# An antibody against a helix and its neighboring strands on an Asp23 family protein

An aspartate stood out at this site, a negative charge on a strand just beyond a helix rich in alanine and leucine. It belonged to the target, an Asp23 family protein from Actinomycetes with a cell envelope-related function.

The target sequence, possibly one domain of the protein: MTSAPEPDRAERLAALVLAVPDVADLHGGQFGEVATYLPGRRVSGISLTEDACAVHISVRYPANVVEVAARVRAALAAELAVPVHVTVEDVRSEGHPR

The starting antibody Fv: VH: QVQLQESGPGLVKPSETLSLTCTVSGFTYKYPLDHWVRQAPGKGLEWLGVILGGLVTKYNTPFTSRLTISVDTSKNQFSLKLSSVTAADTAVYYCARSRNNDDYHWGQGTLVTVSS VL: EIVLTQSPDFQSVTPKEKVTITCRASQSVGTNLHWYQQKPDQSPKLLIKHATTLESGIPSRFSGSGSGTDFTLTINSLEAEDAATYYCQQLGSWPLTFGQGTKLEIK

Here is the predicted structure of the unmutated complex.
């Protein structure tokens, strides 16, 4: 009964997104506006509300952005009861996310 | 810096469960991917599986019925259980942690021998 | 499952020579391929990530090329300490897989 607290749901979703092949990173939006705020920390690139989950990502060149977004959507849809909206903000090359 | 250390019994009897723990120290990723890899003596590397977000596992096909990977976030540890072992499971077992497809950090490896 | 086939399995090489190791994937992995070096009794060491990107701290004599199904690791001027076994690993599809390895020895 007294196990350690589990990671927040948004943090678990972030791990799932980052595990999808060709996702370079989570992306907080042009102005850092896409995030989930937790006590003392935030999860950039994931905005989870009671109505929807918004996920913003960077994709590694030369992957197909439509296919990567679809895989991310599918990975999260298995864990959520709300719609998942995936936005590709950036395409990065050479494996060095910023 | 990130350091990984495997621990567990070095000798396991056939038909029993091989159990290993990887302890991670130092700064690490917020959303890590935690892997197990093994290498039989004189053979190549074999990826066993990964755990994502503390819950989602992906296992290499031959191991889907025998392998369990789990985490203990309070101790910054993740674990391997491989049931019904045989001599073919004798290998050096490595743990590794990555962020996604970048920044891989490997443990030193621990030899597990399956013998009567 | 994606099978990675390395060539050659073994190569004896002279210092200062150029060495080329290939890795062929049974299906496209895009650029999701890493190269590792492993010396005896050591854990694998990442050399090249995402087919072409040199890992921090790795000597510039190592380089990687390719995409899709055909990949090459090149050592442009072999040093004695480069004697090791080299593995490719694909990360484009689950389950992740390794090539069978290429062992390089001096002379």
């Amino acid at each position: 009964m007294t196990s350690a607290p589990e990671p927040d749901r948004a943090e678990r979703l972030a791990a799932l997104v980052l595990a999808v092949p060709d996702v370079a990173d989570l992306h907080g939006g042009q102005f850092g506006e896409v995030a989930t705020y937790l006590p003392g920390r935030r999860v950039s690139g994931i905005s989870l509300t009671e109505d929807a989950c918004a996920v913003h990502i960077s994709v590694r060149y030369p992957a197909n952005v439509v296919e990567v977004a679809a895989r991310v959507r599918a990975a999260l849809a298995a864990e959520l009861a709300v719609p998942v909206h995936v936005t590709v903000e950036d395409v990065r090359s050479e494996g060095h996310p910023r | 810096q990130v350091q990984l250390q495997e621990s567990g019994p070095g000798l396991v009897k056939p038909s029993e469960t091989l159990s290993l723990t990887c302890t991670v120290s130092g700064f690490t990723y917020k959303y890590p991917l935690d892997h197990w890899v093994r290498q039989a003596p004189g053979k190549g590397l074999e990826w066993l599986g990964v755990i994502l977000g503390g819950l989602v596992t992906k296992y290499n096909t031959p191991f889907t019925s025998r392998l369990t990977i789990s985490v203990d976030t309070s101790k910054n540890q993740f674990s391997l259980k491989l049931s019904s072992v045989t001599a073919a499971d004798t290998a050096v077992y490595y743990c590794a942690r990555s962020r996604n497809n970048d920044d891989y950090h490997w443990g030193q490896g621990t030899l597990v021998t399956v013998s009567s | 499952e994606i099978v990675l086939t390395q060539s050659p399995d073994f190569q004896s090489v002279t210092p200062k020579e150029k060495v080329t190791i290939t890795c062929r994937a049974s299906q496209s992995v895009g650029t999701n391929l890493h190269w590792y070096q492993q010396k005896p009794d050591q854990s694998p060491k990442l050399l090249i990530k995402h087919a072409t990107t040199l890992e921090s701290g790795i000597p510039s004599r190592f380089s990687g090329s390719g995409s899709g199904t055909d990949f090459t690791l090149t050592i442009n001027s072999l040093e004695a300490e480069d004697a090791a076994t080299y593995y490719c690993q694909q990360l484009g599809s689950w389950p992740l897989t390794f090539g069978q390895g290429t062992k390089l020895e001096i002379k």

Every structure here was predicted and every binding outcome inferred from those predictions, with nothing measured. Numbering runs sequentially along each chain, without an antibody scheme. Binder residues are marked heavy or light, and all others are the target's.

## Heavy CDR-H2 beside the helix

Trial 1 changed heavy L to V at position 55, where the leucine had rested against target R12. Judged against the starting design, the variant's predicted hold on the target was looser. No reliable pose emerged to show new contacts. Valine is shorter and branches next to the backbone, so it may have failed to reach the nonpolar stem of the arginine. Leucine stayed.

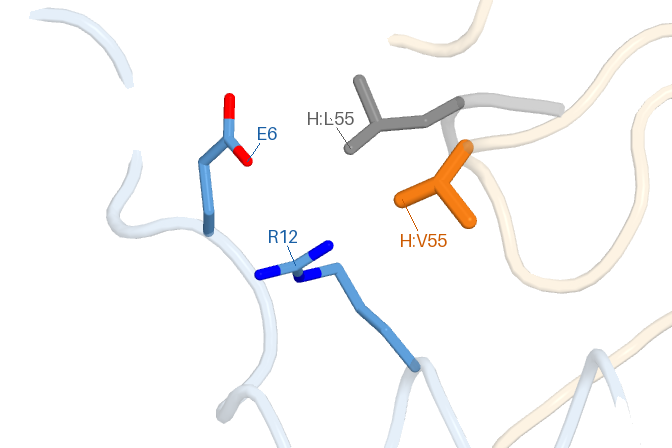
Heavy L to V at position 55, overlaid on the earlier pose near target E6 and R12, with the old side chain gray, the new one orange and target residues blue. These views use one predicted model apiece and draw its polar contacts as dashes; the text follows the consensus of the predictions, so the two can differ.

## Heavy CDR-H3 and the light chain at the strands

Trial 2 changed heavy N to Y at position 100 in CDR-H3. The asparagine had formed a hydrogen bond to the backbone of target A24. The computed effect on binding was unfavorable, and the mutation was dropped. The complex could not be placed with confidence, but a large, rigid ring plausibly fitted poorly so near the target backbone.

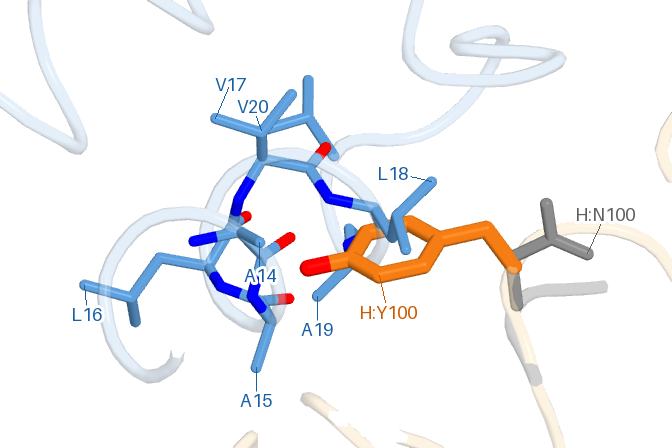
Heavy N to Y at position 100, overlaid on the earlier pose beside target A14 through V20.

Trial 3 replaced the same A24-bonded asparagine, with heavy N to R at position 100. With this mutation applied, predicted binding was enhanced, and the variant became the working design. Arginine kept the backbone hydrogen bond, lay against target L18 and A24, and formed a salt bridge with D25. Elsewhere, light T31 gained a hydrogen bond to target R60, while light W94 lost its packing against A19. A flexible side chain may have fitted this junction of helix and strand better, though no single contact could be credited.

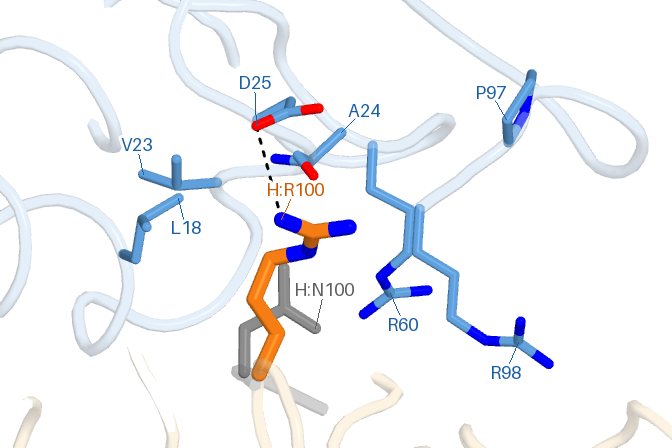
Heavy N to R at position 100, with target L18, A24, D25 and R60.

Trial 4 changed light H to Q at position 50 in CDR-L2, where the histidine had leaned on target R60. Compared with the working design, the modelled hold was looser, so histidine remained. The variant's pose was uncertain. A histidine ring offers a flat face to arginine, and glutamine probably could not replace that shape despite being similarly polar.

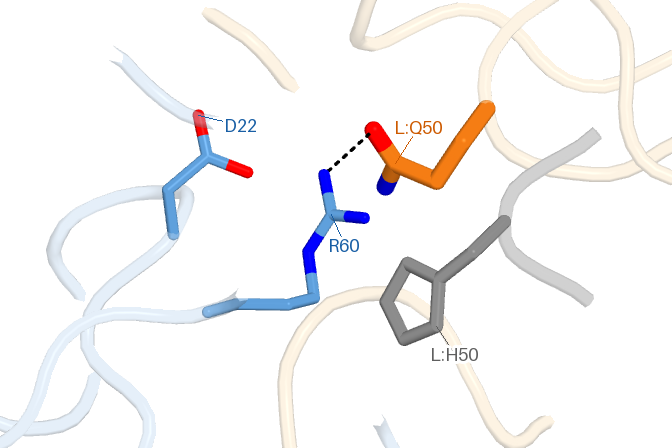
Light H to Q at position 50, with target D22 and R60.

Trial 5 changed light T to Q at position 31 in CDR-L1, removing the threonine that hydrogen-bonded to target R60. The predicted effect on binding was essentially null, and threonine was kept. Glutamine only grazed R60 and P62, which suggested that the hydrogen bond contributed little. Exposed hydrogen bonds often do, because water can satisfy the same groups.

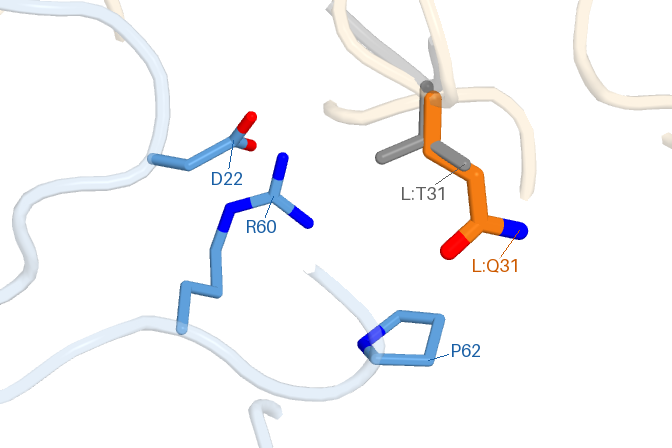
Light T to Q at position 31, with target D22, R60 and P62.

Trial 6 changed heavy R to S at position 100, where arginine had contacted target L18, A24 and D25. With serine in place, computed binding was maintained, and the working design kept arginine. Serine merely brushed L18, V23 and R60, and light T31 and N32 both lost hydrogen bonds to R60. The contacts did not explain this tolerance, but it implied that the salt bridge from this position was dispensable.

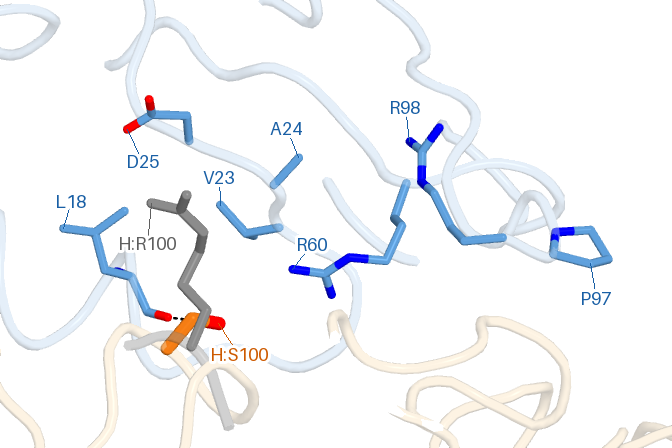
Heavy R to S at position 100, with target L18, V23, A24, D25 and R60.

Trial 7 changed heavy R to D at position 100, reversing the charge that had paired with target D25. Against the working design, the predicted hold was far looser, and the variant was discarded. It gave no dependable pose. A likely cause was repulsion from D25, along with the cost of taking a carboxylate out of water beside L18.

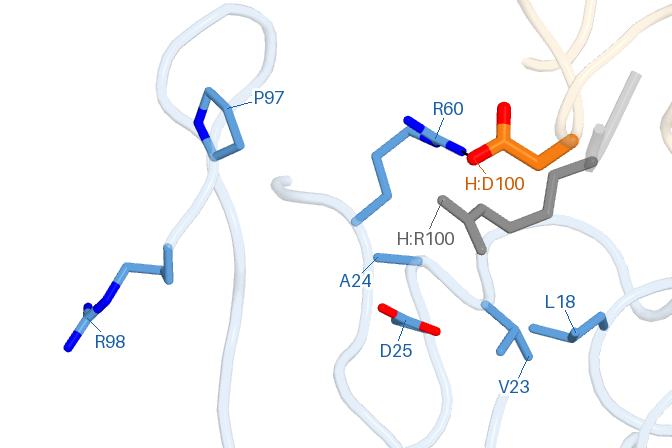
Heavy R to D at position 100, with target L18, A24 and D25.

Trial 8 changed heavy R to W at position 100, again replacing the arginine that reached target L18, A24 and D25. The modelled effect was strongly unfavorable, and arginine stayed. New contacts could not be assigned reliably. Taken with tyrosine, the result suggested that this spot had little room for broad aromatic rings.

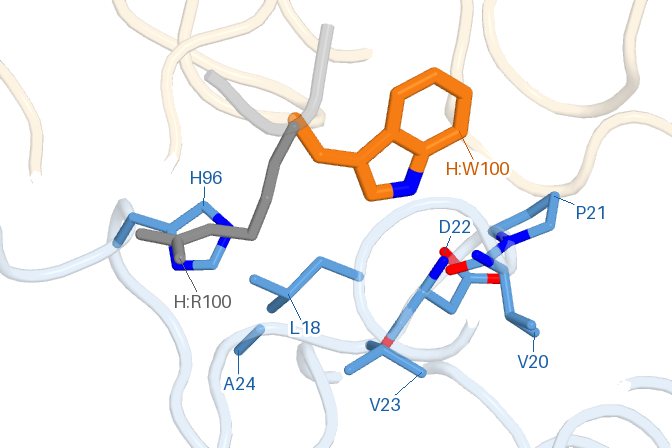
Heavy R to W at position 100, with target L18, V20 through A24, and H96.

Trial 9 changed heavy R to N at position 99, whose arginine had made its own salt bridge with target D25. With this mutation, expected binding was reduced, so it was not carried forward. No trustworthy pose was obtained. The shorter, neutral asparagine presumably gave up useful attraction to D25, although a change in the shape of CDR-H3 was also possible.

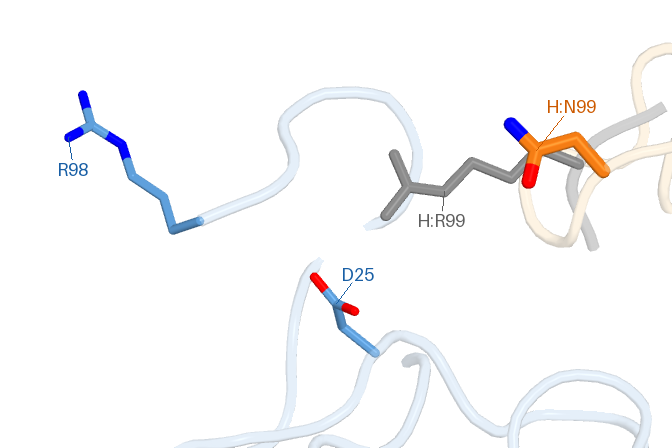
Heavy R to N at position 99, with target D25 and R98.

## The helix face and the region around target R60 and H96

Trial 10 changed heavy L to F at position 33 in CDR-H1. This leucine had touched target A19 at the start but had no consistent contact in the working design. The variant's predicted hold was far firmer, and it became the working design. Phenylalanine settled against L18 and A19. Light W94 regained its packing on A19 and hydrogen-bonded to that residue's backbone, while heavy L55 reached target D8 and heavy L52 eased off A19. The larger ring probably filled a gap over the nonpolar end of the helix, where alanine's small side chain left space.

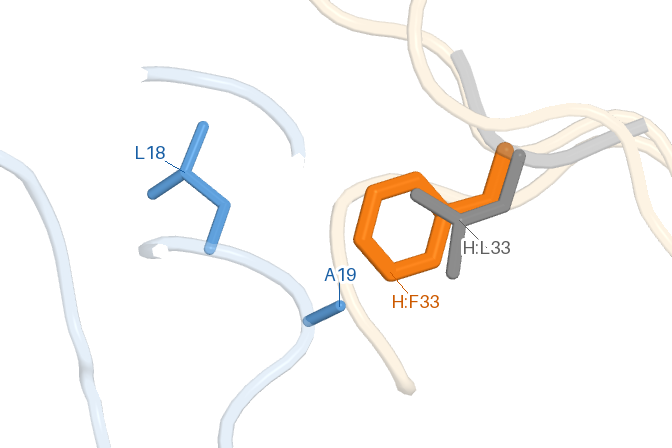
Heavy L to F at position 33, with target L18 and A19.

Trial 11 changed light H to E at position 50, where the ring still lay against target R60. The computed effect on binding was strongly unfavorable, and histidine was retained. Glutamate did form a salt bridge with R60, but it also pressed against target E94. Meanwhile heavy F33 lost contact with L18, and heavy R100 lost its salt bridge with D25. The new ion pair apparently could not pay for a missing ring, a nearby like charge and disturbed packing elsewhere.

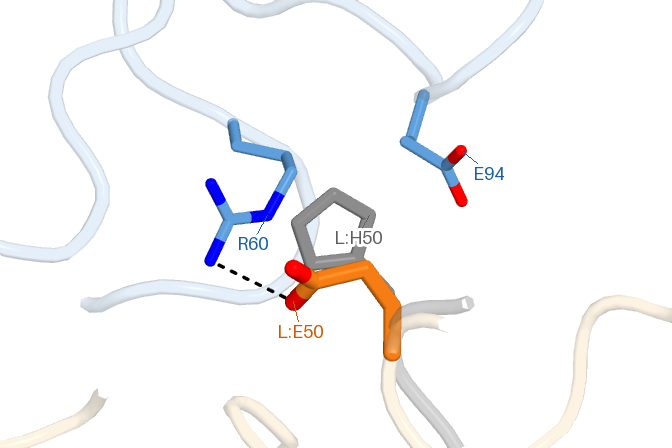
Light H to E at position 50, with target R60 and E94.

Trial 12 changed heavy D to H at position 103, a CDR-H3 residue with no lasting target contact. With histidine there, predicted binding was maintained, and aspartate stayed. Histidine made no lasting contact either, and heavy R99 stopped touching target P97. The position seemed to lie outside the part of the interface that mattered.

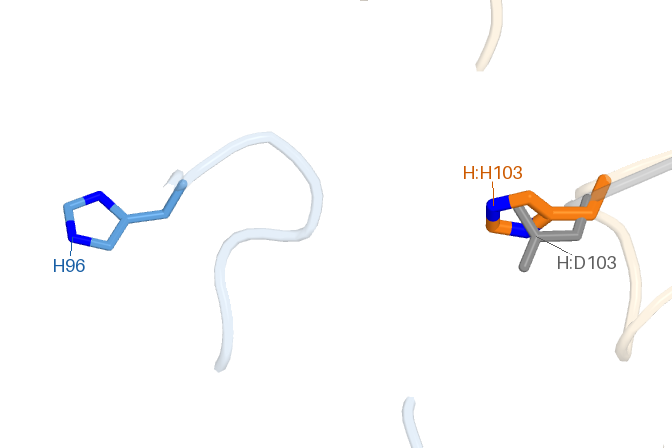
Heavy D to H at position 103, with target H96.

Trial 13 changed heavy L to V at position 52 in CDR-H2, where leucine only skimmed target A15 and A19. Judged against the working design, the modelled hold was far firmer, and the mutation was carried forward. Valine packed against A15, as heavy V56 now did too. Heavy L55 left target D8 and gained a backbone hydrogen bond to R12. A smaller side chain thus gave closer contact, probably because it let the whole loop sit nearer the helix.

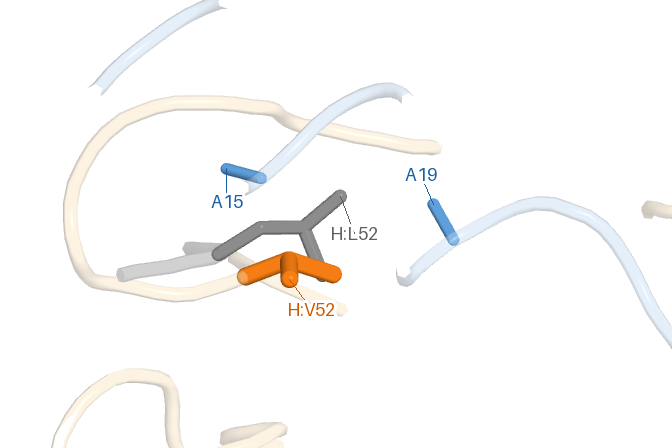
Heavy L to V at position 52, with target A15 and A19.

## The light-chain loops and adjoining CDR-H3

Trial 14 changed light H to K at position 50, again replacing the ring beside target R60. The predicted effect was unfavorable, and the mutation was set aside. Lysine put a positive charge near R60, and both light T31 and N32 lost their hydrogen bonds to that arginine. Repulsion likely contributed. Since neutral, acidic and basic replacements had all fared worse, however, the compact ring itself appeared to matter.

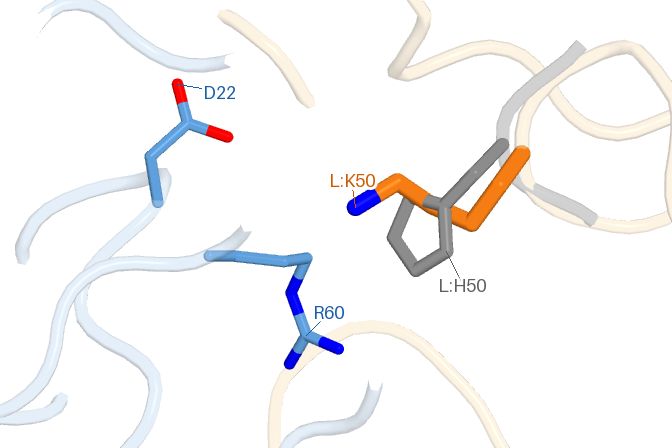
Light H to K at position 50, with target D22 and R60.

Trial 15 changed heavy R to L at position 100. Arginine had been touching target L18, bonding to the A24 backbone and pairing with D25. With leucine substituted, computed binding was maintained, and the working design was unchanged. Leucine nestled against L18 and A24, while light H50 gained packing and a hydrogen bond with target E94. These contacts may have offset the lost polar ones. As with serine, a positive charge seemed unnecessary here.

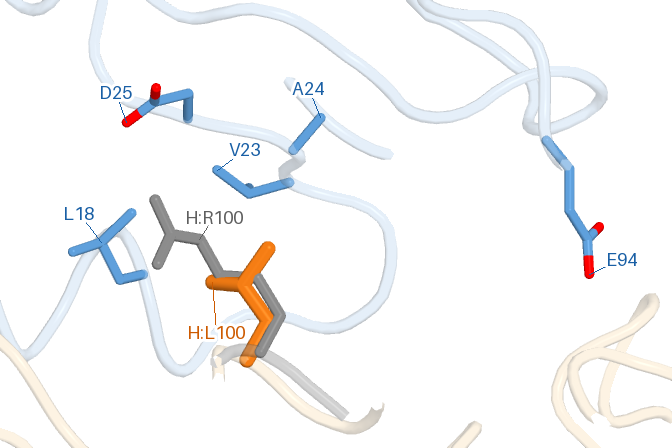
Heavy R to L at position 100, with target L18, A24, D25 and E94.

Trial 16 changed light G to Y at position 92 in CDR-L3, where glycine had made only faint contact with target P21. Relative to the working design, the expected hold was looser, and glycine stayed. Tyrosine reached target R71, lying against it and forming a hydrogen bond. Those added contacts did not explain the decline. The loop may have needed glycine's small size or backbone freedom.

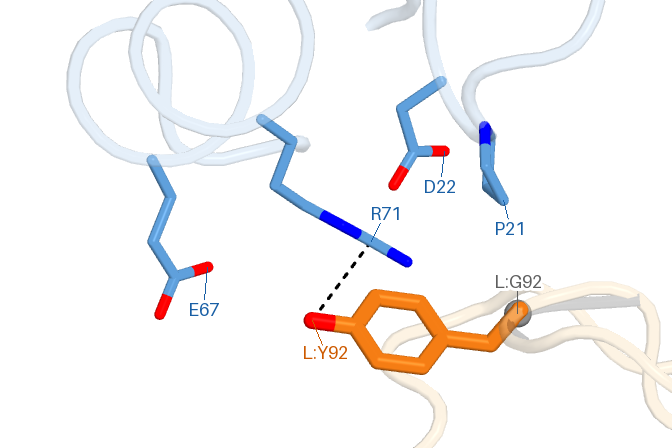
Light G to Y at position 92, with target P21, D22, E67 and R71.

Trial 17 changed light T to I at position 31. The threonine had hydrogen-bonded to target R60 and rested on P62. The modelled effect on binding was about null, so threonine remained. Isoleucine kept the P62 contact, but the hydrogen bonds to R60 from this position and light N32 disappeared. Light H50 and T53 gained contacts with target E94, including a hydrogen bond from the histidine. Like glutamine, isoleucine suggested that the threonine hydroxyl was replaceable.

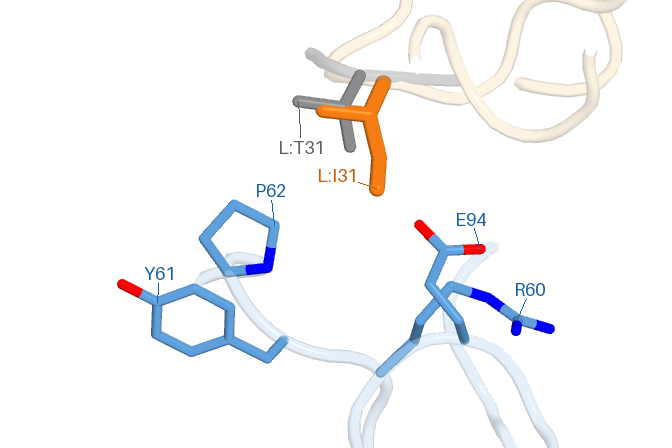
Light T to I at position 31, with target R60, Y61, P62 and E94.

## The whole interface

The best design carried three heavy-chain mutations: L to F at position 33, L to V at position 52 and N to R at position 100. Its predicted binding was far better than that of the starting design, and its interface was modelled with confidence.

Its sequence: VH: QVQLQESGPGLVKPSETLSLTCTVSGFTYKYPFDHWVRQAPGKGLEWLGVIVGGLVTKYNTPFTSRLTISVDTSKNQFSLKLSSVTAADTAVYYCARSRRNDDYHWGQGTLVTVSS VL: EIVLTQSPDFQSVTPKEKVTITCRASQSVGTNLHWYQQKPDQSPKLLIKHATTLESGIPSRFSGSGSGTDFTLTINSLEAEDAATYYCQQLGSWPLTFGQGTKLEIK

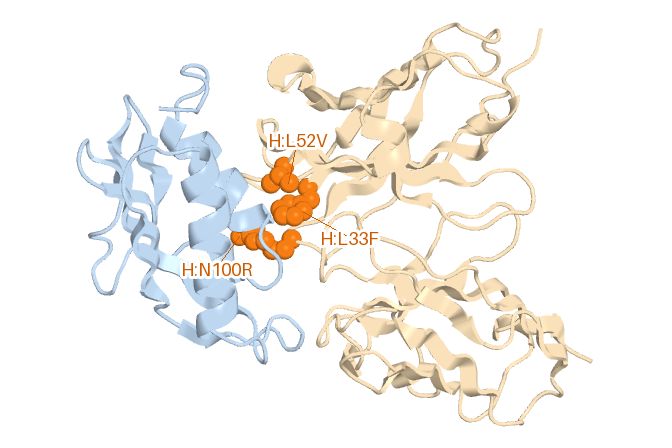
The final complex, with the target pale blue, the binder pale orange and side chains that differ from the start as orange spheres.

Above all, the predictions favored a close nonpolar fit along the target helix. That meant an aromatic ring at heavy 33 over L18 and A19, a compact valine at heavy 52 against A15, and the longer leucine at heavy 55 beside R12. Heavy Y31, heavy V56 and light W94 completed this surface, while heavy K30 bonded to the target R42 backbone and light N32 to D22 and R60, though none of these was varied.

At the strands, the predictions favored histidine at light 50 against target R60. They also favored arginine over asparagine at heavy 99, although its salt bridge was not among the final design's main contacts. Heavy 100 accepted arginine, serine or leucine about equally, and light 31 and heavy 103 tolerated the replacements tried.

The predictions weighed against aspartate or a large aromatic at heavy 100, glutamine or a charged replacement at light 50, and tyrosine at light 92. A new salt bridge or hydrogen bond did not guarantee better predicted binding, and the largest gains came from matching side-chain size to the helix surface.